Mutating a minibinder against a Verrucomicrobiae pyrophosphokinase

A helical tyrosine, with both a ring to lean on and a backbone open to hydrogen bonding, marks this site on 2-amino-4-hydroxy-6-hydroxymethyldihydropteridine pyrophosphokinase from Verrucomicrobiae. Nonpolar patches and acidic side chains surround it. The binder is a helical protein of 81 residues. All structures and mutational effects here come from computation, and none has been measured in an experiment.

Target sequence: MPKIGLSLGSNLGDRLANLSIAVRRLEPVRSSEHFLVSSVYETDPVGCPPGSPSFYNATIEIETELTPLALLEETQRLEIQMGREEDHEKNAPRPIDIDLLYYGDLVVESPDLALPHPRMYQREFVLRPLREIRPDLVSEELLSSVSNQEEKVAPIEGRINVPDPV

Starting design: DEYRMFLRLFVSVFRELRDGDKDHEPRFELLFRLLKRAPDPEEIIRRFERKFSRVKLSPRQRRIFRRLVRRLLRRLREEER

Predicted structure:
Amino acid sequence: MPKIGLSLGSNLGDRLANLSIAVRRLEPVRSSEHFLVSSVYETDPVGCPPGSPSFYNATIEIETELTPLALLEETQRLEIQMGREEDHEKNAPRPIDIDLLYYGDLVVESPDLALPHPRMYQREFVLRPLREIRPDLVSEELLSSVSNQEEKVAPIEGRINVPDPV
Amino acid sequence: DEYRMFLRLFVSVFRELRDGDKDHEPRFELLFRLLKRAPDPEEIIRRFERKFSRVKLSPRQRRIFRRLVRRLLRRLREEER
């Protein structure tokens, strides 16, 4: 069963709660007890409007029987659902970003889906949490190559609530 | 097993070359340095070839892939493991 990497991010509302809710809502997607979750990191908002709040970021690893496209559709559905619950408006800002990083060893190069994620290996806020749970996927040299001393990526004391295995 | 990291770095370099990104050289050098330390870097590259045989690529993209593979192999021979 393929290992699935996901990156979670939130810079709106109760950021830690949003990450925890996202993990809980991903529970039906899981097909096994396999579950890795990183510490939560506070990170500077890259590519956001000036004055945007900092992000909380984490990575998780799960197993699923969903196809790559079905999984992508489900993560997008959850992002939208959580946005509507927060603001109750169509097209409301989403309190959560859920990015599909990898789906086993698949390499996919299509307009609808690119795996591994096109930008994962350029982003310290992905790689630092990922190295915590999968150090075989992120060497120190790789992490150093993307680190920017001018942009914060640092762990916080709070953690995502880890759901019990089903 | 670091194979998955090597594969994803290789894909990252391939995409930068496909997109004409002039910043691909530092990532290529990182990939090469990491591969050089592996027990059998040429077998890892053969595994890349097998993986990519199943990937839909245009003729231009296939040429970029082949050039990248040849460059890695040439560098490995010149520097000895």
């Amino acid at each position: 069963m393929p290992k699935i990497g996901l990156s979670l991010g939130s810079n709106l509302g109760d950021r830690l709660a949003n990450l925890s809710i996202a993990v809980r809502r991903l529970e039906p997607v899981r097909s096994s007890e396999h579950f890795l979750v990183s510490s939560v990191y506070e990170t500077d908002p890259v590519g956001c409007p000036p004055g945007s709040p900092s992000f909380y970021n984490a990575t998780i690893e799960i197993e699923t029987e969903l196809t790559p496209l079905a999984l992508l559709e489900e993560t997008q559905r959850l992002e939208i659902q959580m946005g509507r619950e927060e603001d109750h408006e169509k097209n409301a800002p989403r309190p959560i970003d859920i990015d599909l990083l990898y789906y086993g060893d698949l390499v996919v190069e299509s307009p609808d889906l690119a795996l591994p994620h096109p930008r994962m290996y350029q982003r310290e806020f992905v790689l630092r949490p990922l190295r915590e749970i999968r150090p075989d996927l992120v060497s120190e040299e790789l992490l150093s190559s993307v680190s920017n001393q001018e942009e914060k990526v640092a762990p916080i004391e709070g953690r995502i609530n880890v759901p019990d295995p089903v | 097993d670091e194979y998955r990291m090597f594969l994803r770095l290789f894909v990252s370099v391939f995409r930068e070359l496909r997109d004409g990104d002039k910043d691909h050289e530092p990532r290529f050098e990182l990939l090469f340095r990491l591969l050089k330390r592996a027990p059998d870097p040429e077998e890892i590259i053969r595994r890349f070839e097998r993986k990519f045989s199943r990937v839909k690529l245009s003729p231009r993209q296939r040429r970029i892939f082949r050039r990248l593979v040849r460059r890695l192999l040439r560098r490995l021979r010149e520097e000895e493991r």

Each round mutates the working design, the best so far, and is compared with it.

Round 1. The pair S12A and L34F is predicted to weaken binding. Binder position 12, on helix 1, only grazes target Y121 as either serine or alanine, and position 34, on helix 2, rests against target E141 as either leucine or phenylalanine. These contacts do not explain the loss, and neither mutation can be blamed alone. Both are dropped.

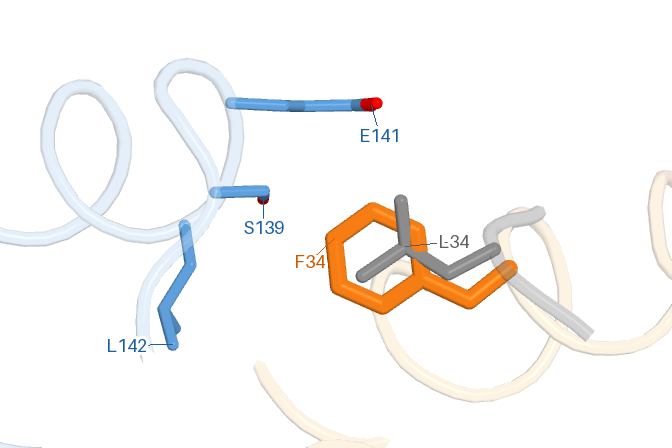
L34F beside target S139, E141 and L142, with the old side chain in gray, the new one in orange and target residues in blue. The close-ups each come from a single predicted structure, whose polar contacts are dashed; the text goes by what most predictions agree on, which may be fewer bonds.

Round 2. With R27Y, predicted affinity falls sharply. The arginine, on binder helix 2, hydrogen-bonds to the backbone of target Y121. The variant cannot be placed reliably on the target, so its contacts are unknown. Arginine's long, flexible hydrogen-bond donor probably provides an anchor that tyrosine cannot reproduce, and R27 stays.

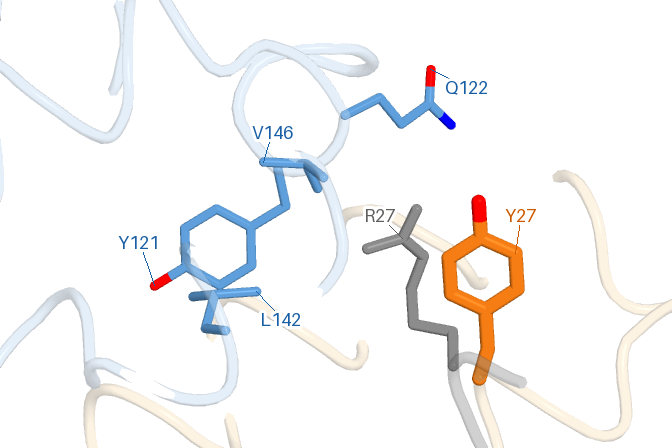
R27Y laid onto the earlier design's pose, near target Y121, Q122, L142 and V146.

Round 3. M5L is predicted to be damaging. From binder helix 1, methionine lies across target L137, V138, S139 and L142, whereas leucine keeps only L137. The shorter, branched side chain seems unable to follow this largely nonpolar stretch, and M5 is retained.

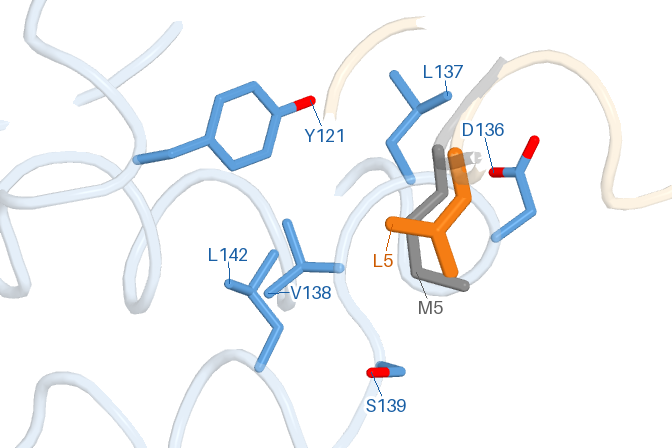
M5L among target L137, V138, S139 and L142.

Round 4. R8M is predicted to strengthen binding. The arginine, on binder helix 1, sits against target Y102, P116 and Y121 and hydrogen-bonds to the G104 backbone. Methionine gives up that bond, keeps the packing and adds target M120, suggesting that this ring-lined pocket prefers an uncharged occupant. Nearby, the salt bridge to target D105 passes from binder R4 to binder K51. M8 joins the working design.

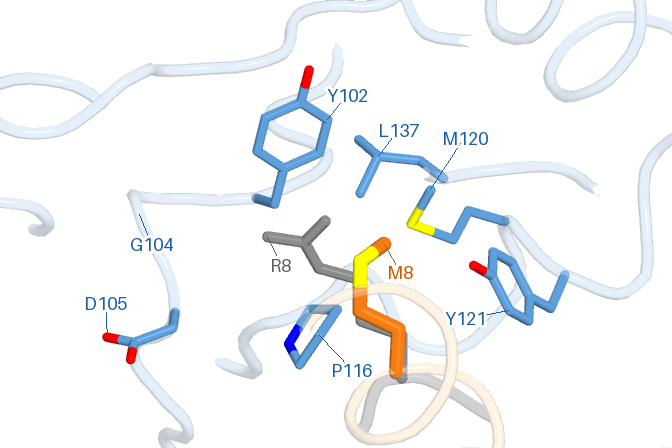
R8M among target Y102, G104, P116, M120 and Y121.

Round 5. With R4Q, predicted affinity rises. Binder R4, now without its salt bridge, touches target G104 and L137 and lies close to the positively charged target R134. Glutamine keeps the L137 contact and hydrogen-bonds to R134 and the G104 backbone. Relief of charge repulsion, the new bonds or both could account for the gain. Q4 is carried forward.

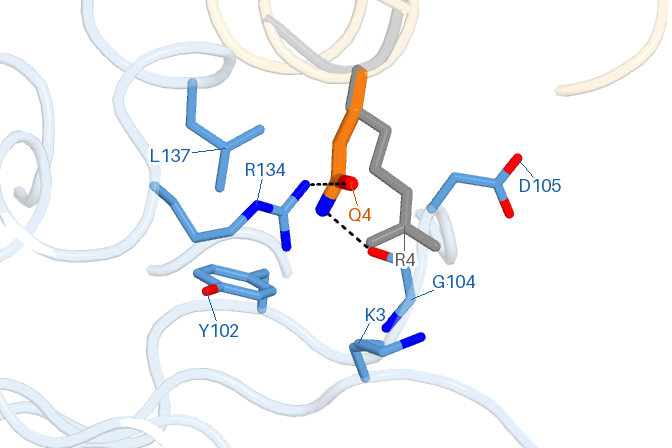
R4Q near target G104, D105, R134 and L137.

Round 6. M5E is predicted to weaken binding. In the current working design, M5 touches target L137, V138 and S139. Glutamate keeps these, reaches L142 and hydrogen-bonds to the side chain and backbone of S139. The cost of stripping water from a carboxylate beside nonpolar residues probably outweighs the added contacts, and methionine stays.

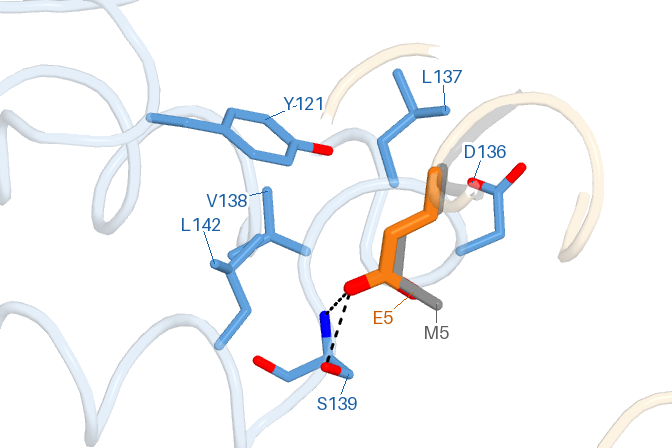
M5E among target L137, V138, S139 and L142.

Round 7. E2S leaves predicted affinity essentially unchanged. Glutamate, at the start of binder helix 1, hardly reaches target D136, while serine nestles against it and forms side-chain and backbone hydrogen bonds. Binder M5 meanwhile loses contact with target V138. That loss may offset the new bonds, or they may simply replace bonds to water. E2 remains.

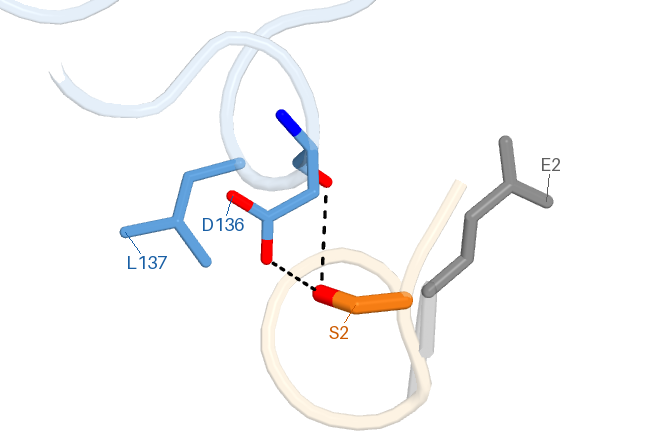
E2S beside target D136 and L137.

Round 8. E80A is predicted to be tolerated, without benefit. Neither side chain makes lasting contact with the target from this position on binder helix 4, which fits the result. The working design is unchanged.

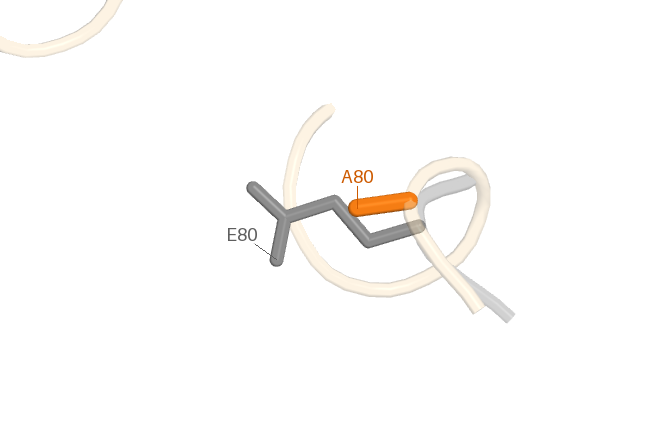
E80A, with no target residue close enough to be drawn.

Round 9. Q4I is predicted to be neutral. Isoleucine gives up glutamine's hydrogen bonds to target G104 and R134 and leans on D105 and L137. Since a nonpolar side chain does about as well, the gain in round 5 probably owes more to removing the positive charge than to those particular bonds. Q4 is kept.

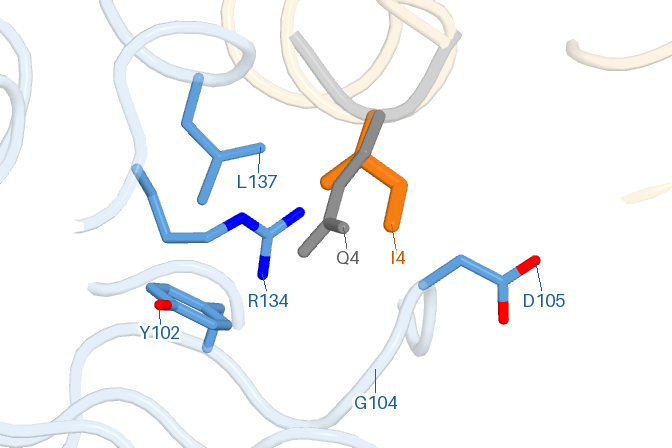
Q4I near target G104, D105, R134 and L137.

Round 10. Predicted affinity holds steady with F52L. Both side chains meet target V107 from binder helix 3, so this nonpolar contact apparently needs no aromatic ring. Binder K51 loses its hydrogen bond to the target D105 backbone at no evident net cost. The mutation is not adopted.

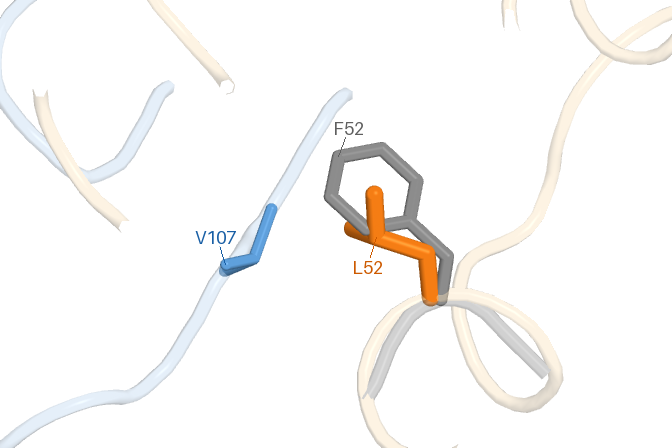
F52L beside target V107.

Round 11. E2N makes no appreciable difference to predicted binding. Asparagine, like glutamate, only brushes target D136, so the negative charge at binder position 2 seems to matter little. The working design keeps E2.

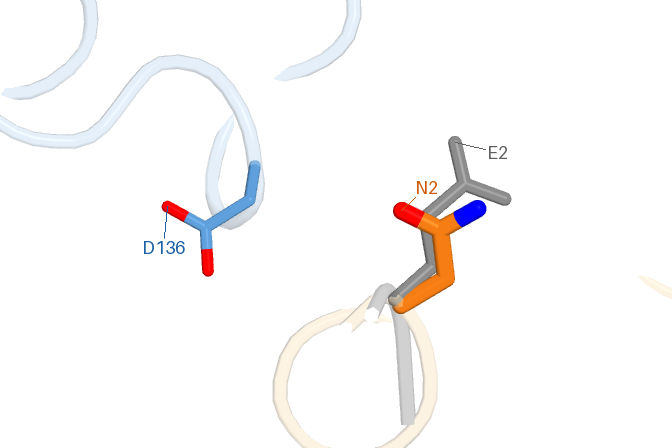
E2N beside target D136.

Round 12. L34M is predicted to be tolerated, with no gain. Binder L34 now only skims target S139 and E141, and methionine does the same. The position looks peripheral, although this does not settle whether phenylalanine was at fault in round 1. Leucine stays.

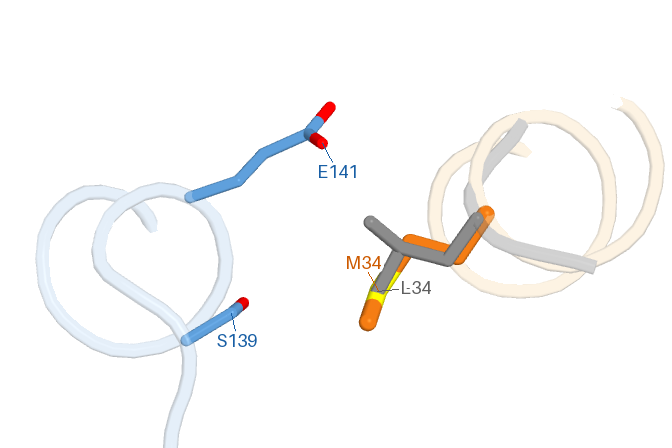
L34M near target S139 and E141.

Round 13. With E2D, predicted affinity stays level. The shorter acid has the same marginal contact with target D136 and is not kept. Glutamate, serine, asparagine and aspartate thus appear interchangeable at binder position 2.

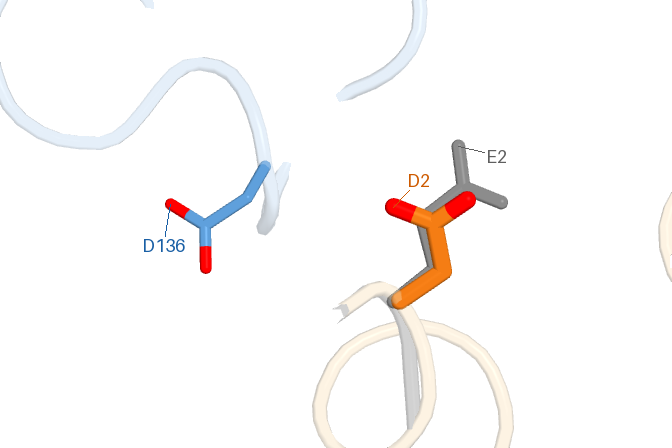
E2D beside target D136.

Round 14. F14M is predicted to be neutral. The phenylalanine, on binder helix 1, just reaches target E109, and methionine has no persistent contact. Packing is also lost between binder K51 and target V107 and between binder V55 and target E109, apparently at little cost. F14 remains.

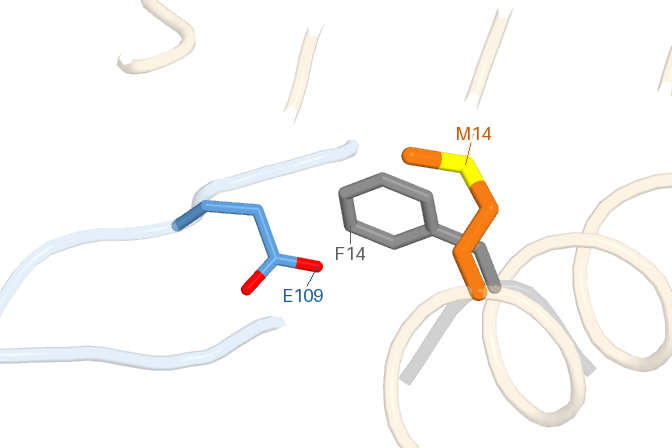
F14M near target E109.

Round 15. Together, D1S and M8F are predicted to be advantageous. At the binder's N-terminus, aspartate scarcely meets target D136, whereas serine hydrogen-bonds to it through the backbone. At position 8, phenylalanine keeps target Y102, P116 and Y121 and trades M120 for L137. A ring may suit the tyrosine-lined pocket, and removing an acid near D136 may also help, but the contributions cannot be separated. Both mutations enter the working design.

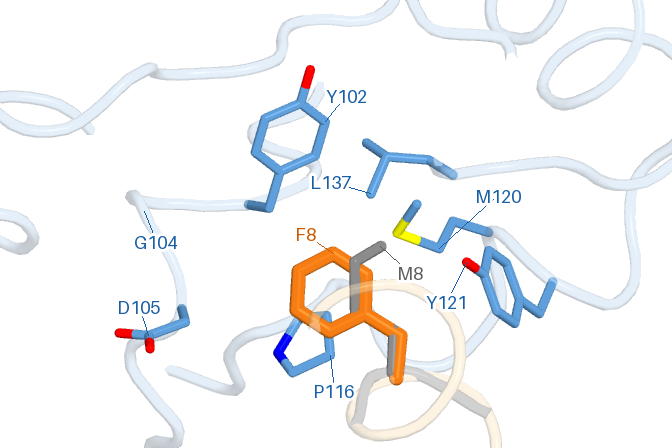
M8F among target Y102, P116, M120, Y121 and L137.

Round 16. V11H lowers predicted affinity. Valine, on binder helix 1, sits against target V107 and P116. Histidine keeps both and hydrogen-bonds to target E109, but binder R15 loses its bond to the target L115 backbone. The larger, more polar ring may fit this nonpolar patch poorly or disturb the neighbouring arginine. V11 is retained.

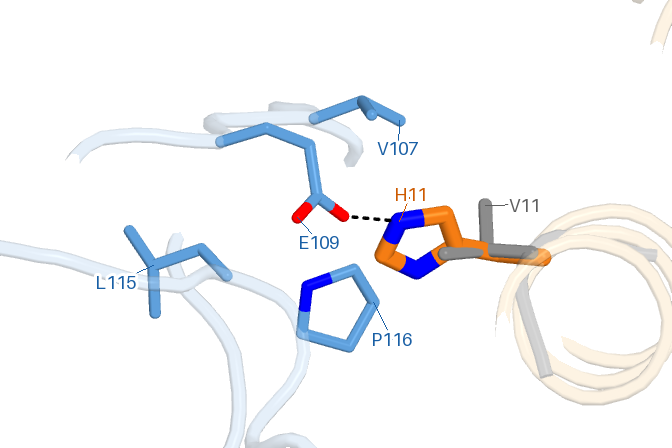
V11H among target V107, E109, L115 and P116.

The best design overall comes from round 15 and carries D1S, R4Q and R8F, the last by way of methionine. It is predicted to bind far better than the starting design, and its interface is modelled with confidence.

Final design: SEYQMFLFLFVSVFRELRDGDKDHEPRFELLFRLLKRAPDPEEIIRRFERKFSRVKLSPRQRRIFRRLVRRLLRRLREEER

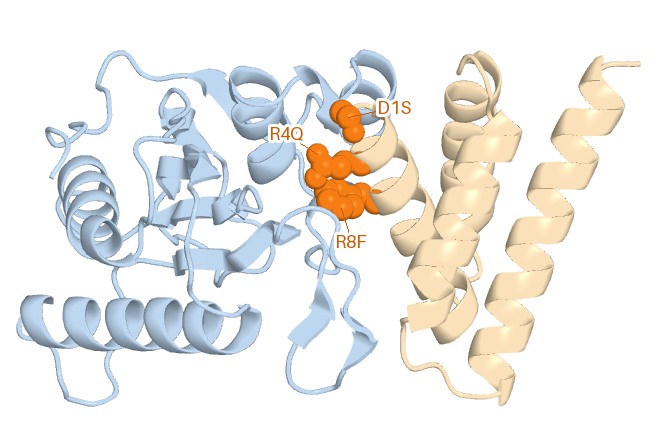
The final complex, with the target in pale blue, the binder in pale orange and side chains that differ from the start as orange spheres.

The predictions favor an interface carried mainly by binder helix 1. Position 8 is best served by a large nonpolar side chain against target Y102, P116 and Y121, with phenylalanine doing best when paired with serine at position 1. Position 4 favors an uncharged residue beside target R134, position 5 methionine along target L137 to S139, and position 11 a compact nonpolar residue over target V107 and P116. On helix 2, the predictions strongly favor arginine over tyrosine at position 27, where it bonds to the target Y121 backbone.

Around this core, the final model has salt bridges from binder R15 and R18 to target E109, from R33 to E141 and from K51 to D105, though no round tests these directly. Binder positions 2, 14, 34, 52 and 80 accept the single mutations tried without improving. The predictions argue against positive charge at position 4, leucine or glutamate at 5, histidine at 11 and the S12A and L34F pair. They also caution against adding hydrogen bonds for their own sake, since the extra bonds at positions 2, 5 and 11 bring no predicted gain.